Side-chain changes in a minibinder against a trigger factor C-terminal domain-containing protein

The binder covers a mostly helical surface on its target, a trigger factor C-terminal domain-containing protein. There, methionines, a phenylalanine and other nonpolar side chains lie among acidic groups and a few basic ones. Nothing here is measured: structures and outcomes alike are computed predictions.

Target sequence: MQILEEVAKALNIDQEGLQKESLKTFLEKELRNTEAEIYKIAVKHGIRSILELDEKLKRREVTEEDIMDDFMELDYLESRKDKLLKVMEKIK

Starting binder sequence: MSAKEQFERAAGALEKAKESLKDNPYVRRLFGYILESMQAAAEAGNEEKYRKLKALQYKVSSILYAQSEDPEIKRLLAEAMEALSQ

The two are predicted to dock like this:
């Protein structure tokens, strides 16, 4: 007996509805967590968009390695956000 | 070889590598900023600043090379790294 079926029966709810709602909730949570991490890094560097990034860099000398690491993390997080949005479209 | 001559020989490969980073906007802007700073240092004859910027650009290229799965992007980054090794 699958764990999903056992939970649905114990809570007296539709199994297919439980599966769909659980996936939706998980993906929404992952999206919000990803957005929160993007926000934290962007605020740390005083940027909100690519246009602000260009202006910020023009006012600074060559950045340190830790700024490079944060910017690589931003690119990773933006890619993850795009993937999450695409997956959420598939299950709507 | 002077910073100016080094930059003139490397600039094409670096620009091509930058243009290949369309899916990485934050790193692409950083790469471009370092490239502009290298040009300014080379034009000013600031050999020490150019050497530091060259090393940083090489490190960025190396990390992107290691993480990329696109053979064309890897090729362009390898060419950038070779140009920076002069």
């Amino acid at each position: 007996m699958q764990i999903l079926e056992e939970v649905a029966k114990a809570l007296n709810i539709d199994q297919e509805g439980l599966q769909k709602e659980s996936l939706k909730t998980f993906l929404e949570k992952e999206l919000r967590n990803t957005e929160a991490e993007i926000y934290k890094i962007a605020v740390k560097h005083g940027i909100r968009s690519i246009l602000e990034l260009d202006e910020k860099l023009k006012r600074r000398e060559v950045t340190e390695e830790d700024i490079m690491d944060d910017f690589m993390e931003l690119d990773y997080l933006e890619s993850r956000k795009d993937k999450l949005l695409k997956v959420m479209e598939k299950i709507k | 070889m002077s910073a100016k001559e080094q930059f003139e020989r490397a600039a094409g490969a670096l620009e091509k590598a930058k243009e290949s980073l369309k899916d990485n906007p934050y790193v692409r802007r950083l790469f471009g900023y370092i490239l502009e700073s290298m040009q300014a240092a080379a034009e000013a004859g600031n050999e020490e600043k150019y050497r530091k910027l060259k090393a940083l650009q090489y490190k960025v290229s190396s990390i992107l090379y290691a993480q990329s799965e696109d053979p064309e992007i890897k090729r362009l980054l390898a060419e950038a790294m070779e140009a920076l090794s002069q």

The 86-residue binder meets the target mainly through its second and third helices. Each round alters the current lead, the best design so far, and is judged against it. Changes always refer to binder residues and carry forward only when a variant takes the lead.

Round 1. In helix 2, binder Tyr26 lies against target Ile47, Ile50, Leu53, Phe71, Leu74 and Asp75, with a backbone hydrogen bond to Asp75. Does the Tyr26Phe variant still hold onto the target as well as before? Yes, and it is predicted to hold even better, becoming the current lead. The pose shifts, placing Phe26 against target Ile50, Leu51, Asp54 and Phe71. Binder Asn24, Pro25 and Val27 lose contacts, while Tyr33 and Ser37 gain hydrogen bonds to target Asp54 and Glu64, respectively. The benefit may come from this reseating of the helix.

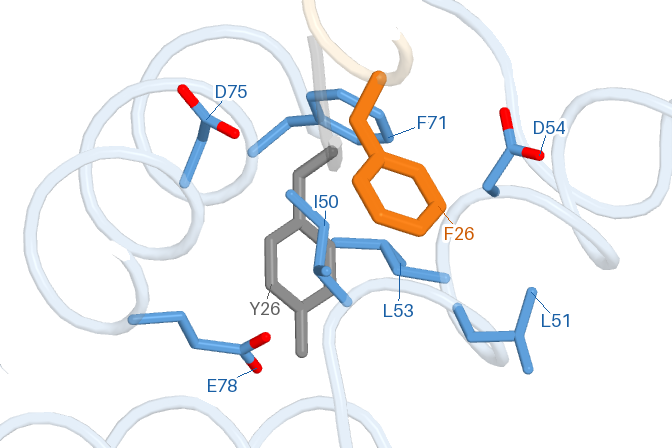
Tyr26Phe, with the old side chain gray, the new one orange, and target residues including Ile50, Asp54 and Phe71 blue. Dashes in these pictures mark polar contacts in a single prediction; only those that persist from model to model count as bonds in the text.

Round 2. Binder Phe26 now rests on target Ile50, Leu51, Asp54 and Phe71. Good or bad for binding: Phe26Val? Bad, by prediction. Valine misses target Leu51, and binder Tyr33 loses its hydrogen bond to target Asp54. The side chain is probably too short to span this patch.

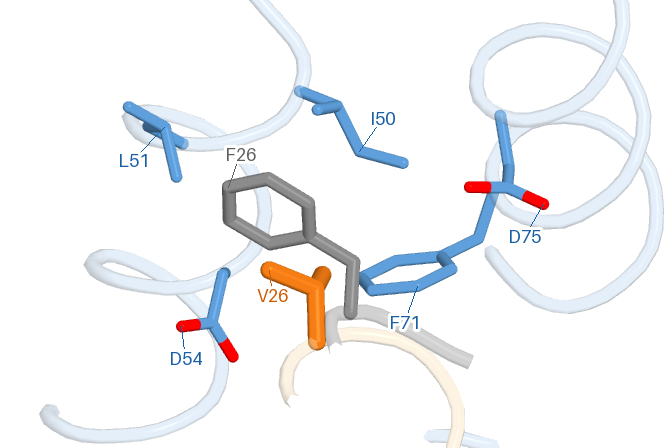
Phe26Val beside target Ile50, Leu51, Asp54 and Phe71.

Round 3. Binder Leu30 touches target Phe71 and Met72, Ser37 hydrogen-bonds to target Glu64, and Ile63, in helix 3, meets target Met72. With Leu30Phe, Ser37Arg and Ile63Asn, does the binder become less sticky? Yes, it is predicted to be less sticky. Phe30 reaches more of the target, and Arg37 forms a salt bridge with Glu64 but approaches the target's positive Arg60. That repulsion, or polar Asn63 against Met72, may outweigh the gains, though no change is isolated.

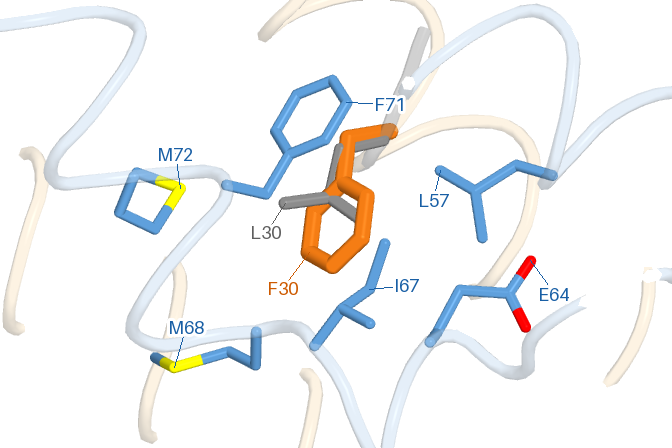
Leu30Phe among target Leu57, Glu64, Met68, Phe71 and Met72.

Round 4. Binder Val27, in helix 2, sits against target Met72 and Asp75. How does Val27Asn affect recognition of the target? Predicted recognition suffers greatly, and no reliable pose emerges. Short, polar asparagine may sacrifice nonpolar contact without supplying a charge to pair with Asp75.

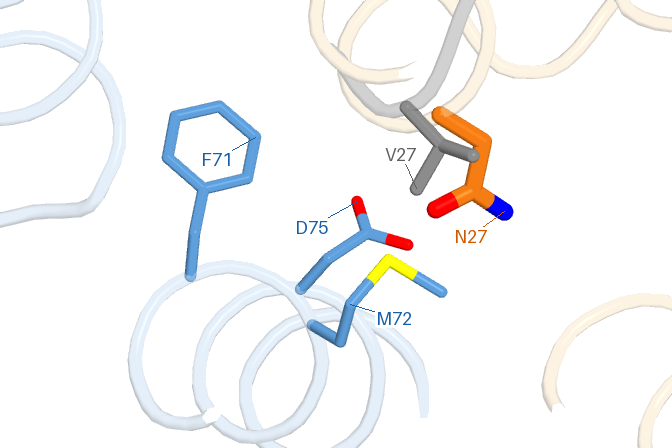
Val27Asn laid onto the earlier design's pose, near target Phe71, Met72 and Asp75.

Round 5. Binder Leu30 contacts target Phe71 and Met72; in helix 3, Leu64 also touches Met72, while Lys52 has no steady partner. Is combining Leu30Val, Lys52Tyr and Leu64Tyr deleterious to binding? Yes, severely so in the prediction, which cannot place the binder with confidence. Valine may underfill the space at 30, or tyrosine may crowd Met72, but the effects cannot be separated.

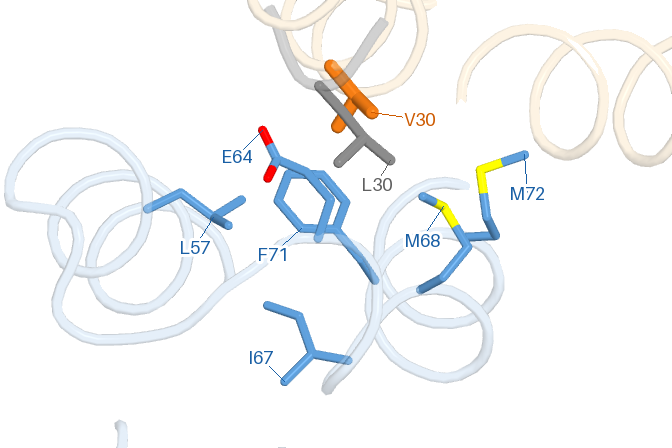
Leu30Val with target Met68, Phe71 and Met72.

Round 6. The current lead still has Val27 against target Met72 and Asp75. Does the Val27Trp variant hold on as well? No, it is predicted to hold on far less well. Its placement is uncertain, but a large, rigid indole plausibly cannot fit where valine sits.

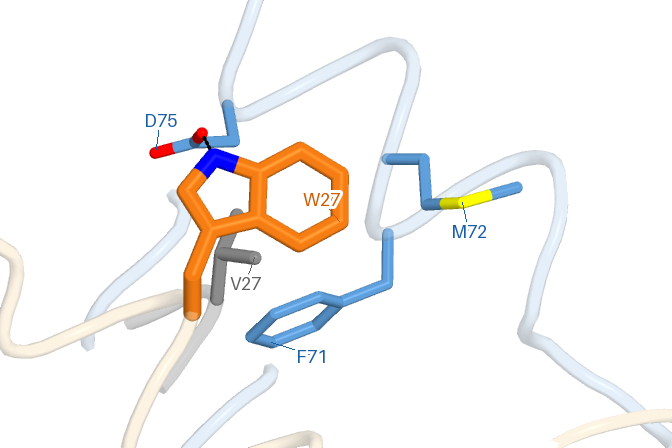
Val27Trp near target Phe71, Met72 and Asp75.

Round 7. Binder Arg29 forms a salt bridge with target Asp54. Tyr33 hydrogen-bonds to that aspartate and touches target Leu57, Lys58 and Glu64, while binder Val60, in helix 3, meets target Met68 and Met72. Good or bad for binding: Arg29Pro, Tyr33Phe and Val60Ala together? Very bad, as computed, with no dependable pose. Any could contribute: proline removes a charge and tends to break helices, phenylalanine lacks the hydroxyl, and alanine offers less nonpolar surface.

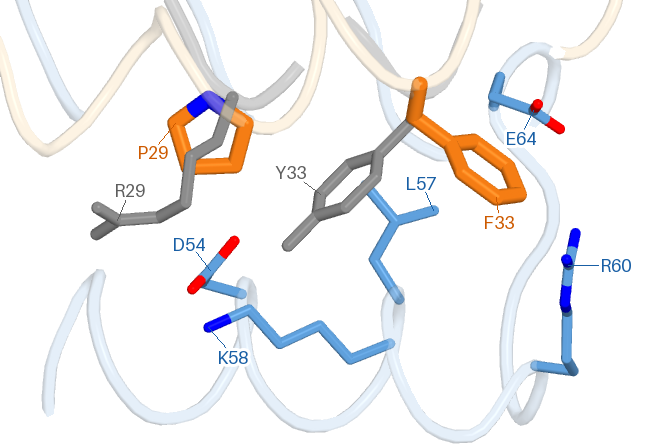
Tyr33Phe and Arg29Pro with target Asp54, Leu57, Lys58 and Glu64.

Round 8. Binder Ile63 leans on target Met72. With Ile63Trp, does the binder become less sticky? Yes, much less sticky, according to the prediction. No convincing arrangement is found, perhaps because tryptophan is too bulky to let helix 3 settle against the methionine.

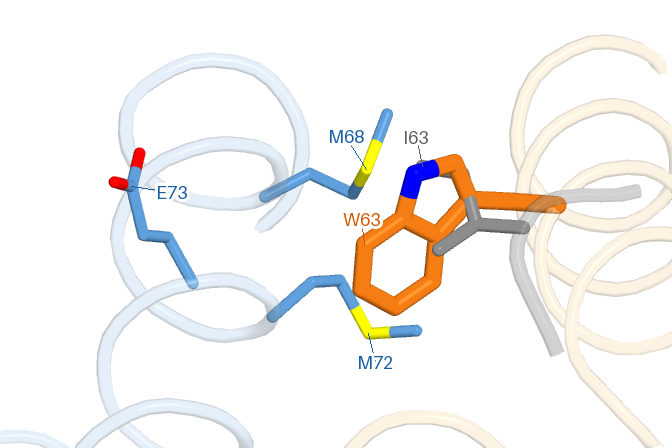
Ile63Trp beside target Met68, Met72 and Glu73.

Round 9. Ile63Leu keeps the size of the binder side chain facing target Met72 but moves its branch point. What is the effect on recognition? Modelled recognition suffers. Leucine only grazes target Met68 and Met72, suggesting that shape matters here as well as nonpolar character.

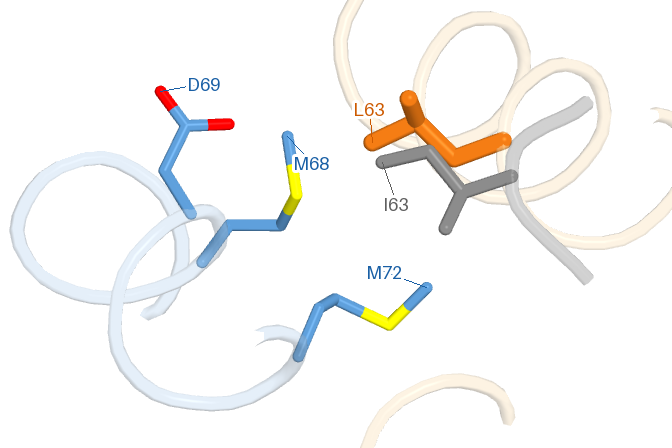
Ile63Leu beside target Met68, Asp69 and Met72.

Round 10. Binder Phe26 covers target Ile50, Leu51, Asp54 and Phe71. In helix 3, Leu56 meets target Glu64, Glu65 and Met68, and Leu64 meets target Met72. Are Phe26Ser, Leu56His and Leu64Met together deleterious? Yes, they are predicted to weaken binding. Ser26 hydrogen-bonds to Asp54 but leaves Ile50 and Leu51, His56 retains only Met68, and Met64 still touches Met72. Lost packing at 26 and 56 is a likely cost, although neither is tested alone here.

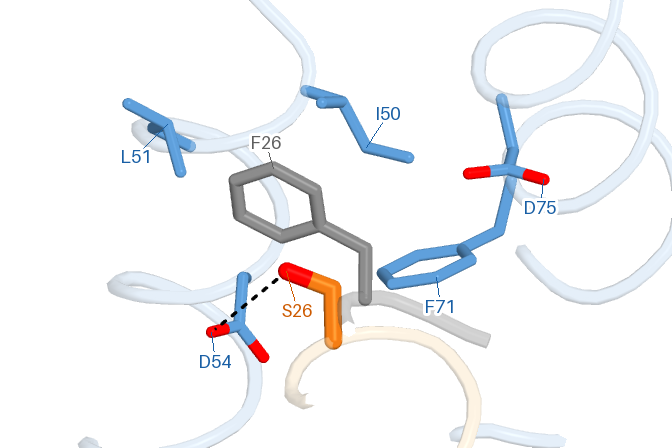
Phe26Ser with target Ile50, Leu51, Asp54 and Phe71.

Round 11. Val27Tyr puts a phenol ring where the binder's valine touches target Met72 and Asp75. Does this variant still hold on as well? No, its computed hold is far weaker, and its pose is unresolved. Taken with tryptophan, this suggests that position 27 accommodates large rings poorly.

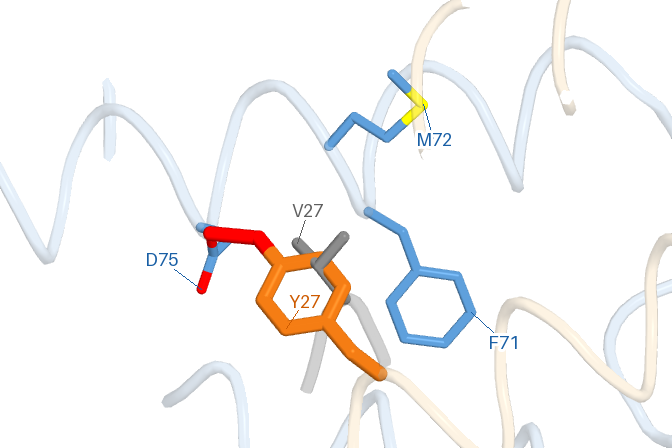
Val27Tyr near target Phe71, Met72 and Asp75.

Round 12. Binder Phe26 contacts target Ile50, Leu51, Asp54 and Phe71; Val27 contacts target Met72 and Asp75; and Val60 contacts target Met68 and Met72. Good or bad for binding: Phe26Tyr, Val27Arg and Val60Phe together? Good, by prediction, and all three enter the current lead. Tyr26 keeps the phenylalanine's partners, Arg27 forms a salt bridge with Asp75, and Phe60 lies on both methionines. Charge pairing and fuller coverage of the flexible methionines may both help, but no single change can claim the credit.

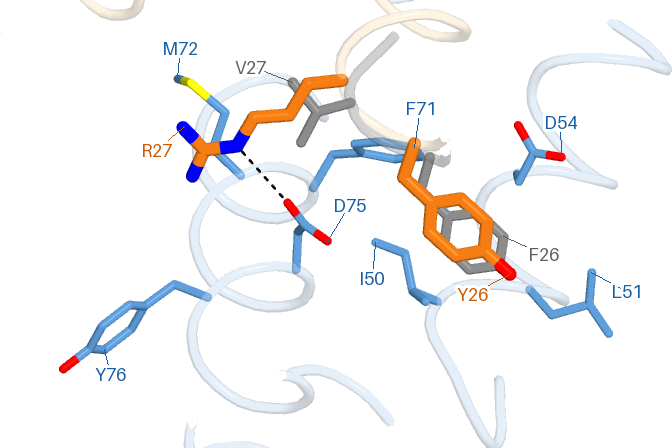
Phe26Tyr and Val27Arg with target Ile50, Asp54, Phe71 and Asp75.

Round 13. Binder Leu56 rests against target Glu64, Glu65 and Met68. With Leu56Pro, does the binder become less sticky? Yes, it is expected to be far less sticky. Proline keeps only Met68, and binder Glu36 and Ser37 lose their polar links to target Arg60. Proline probably distorts helix 3, with effects that spread to helix 2.

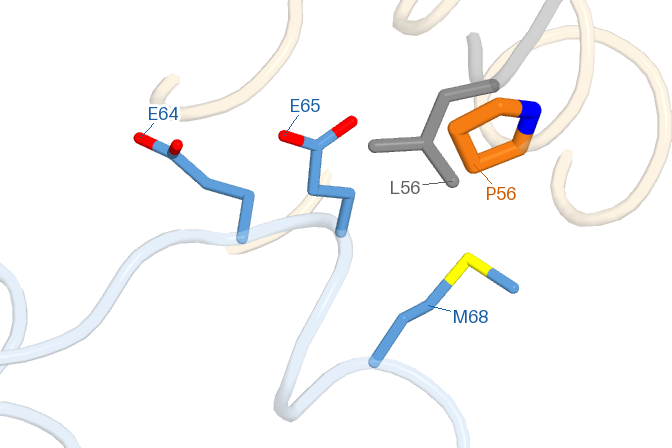
Leu56Pro beside target Glu64, Glu65 and Met68.

Round 14. Binder Arg27 pairs with target Asp75. How does Arg27Lys affect recognition? Predicted recognition suffers badly. Lysine keeps the salt bridge and touches target Met72, while binder Ile63 loses that methionine. These modest differences do not explain so large a drop, but positive charge alone appears insufficient.

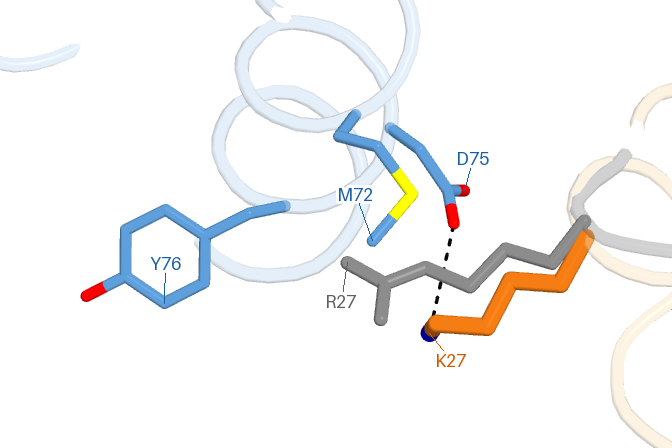
Arg27Lys near target Met72, Asp75 and Tyr76.

Round 15. Binder Tyr26 lies on target Ile50, Leu51, Asp54 and Phe71; Leu30 on target Glu64, Met68 and Phe71; and Ile63 on target Met72. Is combining Tyr26Phe, Leu30Phe and Ile63Asn deleterious to binding? Yes, strongly so, as modelled. Phe26 loses Phe71, Phe30 adds target Leu57 and Ile67, and binder Ser37 loses its hydrogen bond to target Arg60. Asn63 stays against Met72, where its polar amide is a plausible but unproven culprit.

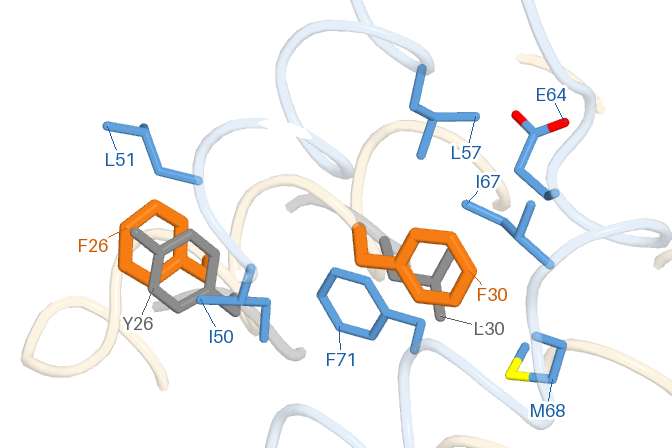
Leu30Phe and Tyr26Phe among target Ile50, Leu57, Ile67 and Phe71.

Round 16. Binder Tyr26 covers the patch around target Ile50, Arg27 pairs with target Asp75, and Ser37 hydrogen-bonds to target Arg60 and Glu64. Does a variant with Tyr26Phe, Arg27Lys and Ser37Arg hold on as well? No, it is predicted to hold far less well, with no trustworthy pose. Lysine, already costly alone, could account for this, and Arg37 may also repel the target's Arg60.

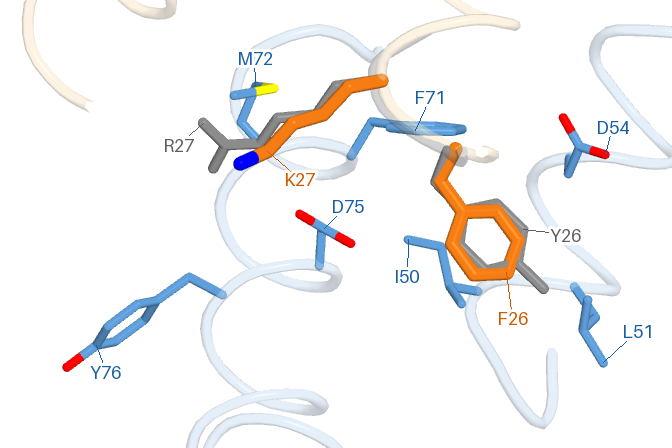
Tyr26Phe and Arg27Lys with target Ile50, Phe71, Met72 and Asp75.

Round 17. Binder Leu30 and Leu56 share target Glu64 and Met68, while Tyr33 hydrogen-bonds to target Asp54 and lies along Leu57, Lys58 and Glu64. Good or bad for binding: Leu30Met, Tyr33Lys and Leu56His? Bad, in the prediction. The pose moves, with Met30 adding target Ile67 and His56 hydrogen-bonding to target Asp69. Lys33, however, loses Asp54 and Lys58, and binder Glu36 and Ser37 lose their bonds to target Arg60. The new contacts seemingly fail to repay these losses.

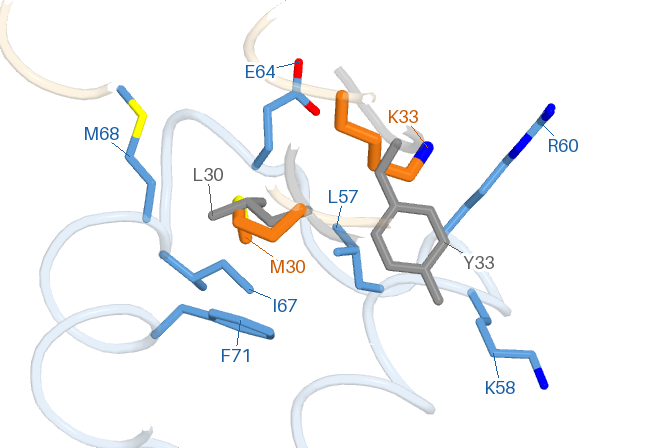
Leu30Met and Tyr33Lys among target Leu57, Lys58, Glu64 and Met68.

Round 18. Binder Tyr26 and Leu30 both touch target Phe71, and Arg27 pairs with target Asp75. With Tyr26Met, Arg27Leu and Leu30Phe, does the binder become less sticky? No, it is predicted to be about equally sticky, so the current lead stays. Met26 keeps the tyrosine's partners, Leu27 touches Asp75 without a salt bridge, and Phe30 adds target Leu57 and Ile67. Binder Lys59 also loses its salt bridge to target Asp69. Extra nonpolar contact may offset the missing charge pairs.

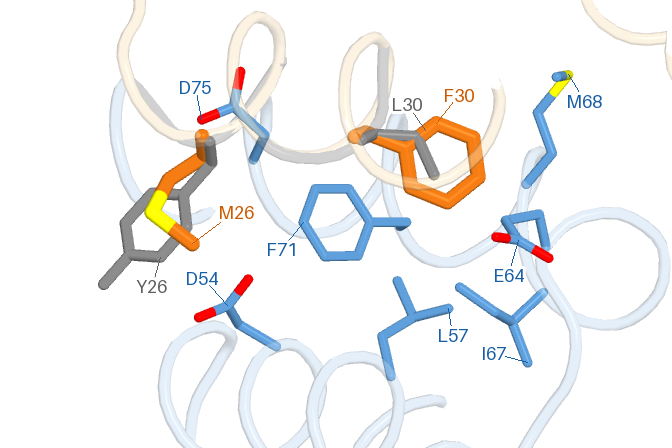
Tyr26Met and Leu30Phe with target Asp54, Leu57, Ile67 and Phe71.

Round 19. Binder Tyr26 sits by target Ile50 and Leu51, Arg27 pairs with target Asp75, and Phe60 covers target Met68 and Met72. What do Tyr26Ile, Arg27Lys and Phe60Val do to recognition? Computed recognition suffers greatly, and the binder cannot be reliably placed. Lysine is again a suspect, so the result cannot show what the smaller side chains at 26 and 60 cost.

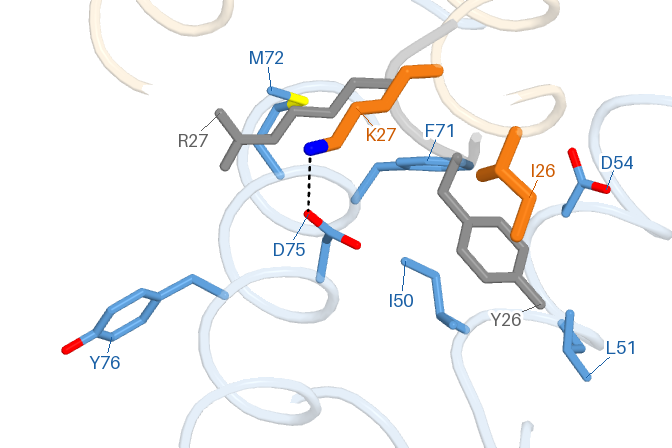
Tyr26Ile and Arg27Lys near target Ile50, Leu51, Phe71 and Asp75.

The best design overall comes from round 12. It is predicted to bind far better than the start, with a confidently modelled interface. Because position 26 returns to tyrosine, its only net changes are Val27Arg and Val60Phe.

Final binder sequence: MSAKEQFERAAGALEKAKESLKDNPYRRRLFGYILESMQAAAEAGNEEKYRKLKALQYKFSSILYAQSEDPEIKRLLAEAMEALSQ

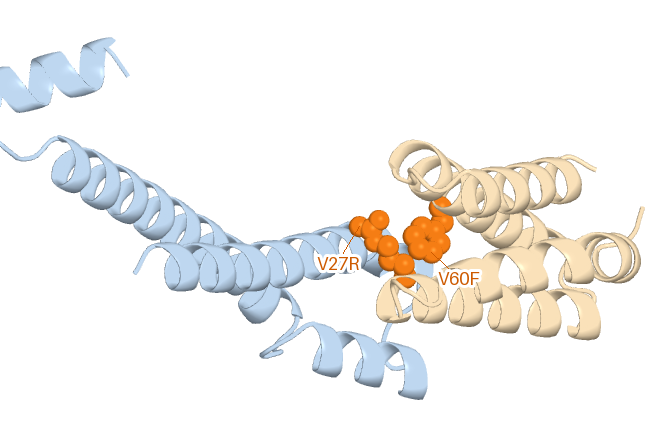
The whole final complex, with the target pale blue, the binder pale orange and the side chains that differ from the start as orange spheres.

The predictions favor a nonpolar core edged by polar pairs. In binder helix 2, position 26 suits a side chain that spans target Ile50, Leu51 and Phe71: tyrosine, phenylalanine or, in one combination, methionine. Position 30 suits leucine against target Met68 and Phe71, with phenylalanine tolerated in that same combination. In helix 3, Leu56, Phe60 and Ile63 together cover target Met68 and Met72.

Around that core, the favored design pairs Arg27 with target Asp75, Arg29 and Tyr33 with target Asp54, Glu36 and Ser37 with target Arg60, and Lys59 with target Asp69. Not every pair is indispensable, since leucine serves at 27 alongside other changes.

Single changes argue against valine at 26; asparagine, lysine or large rings at 27; proline at 56; and leucine or tryptophan at 63. Less directly, the combinations caution against serine at 26, proline at 29, replacing Tyr33, arginine at 37, histidine at 56 and asparagine at 63.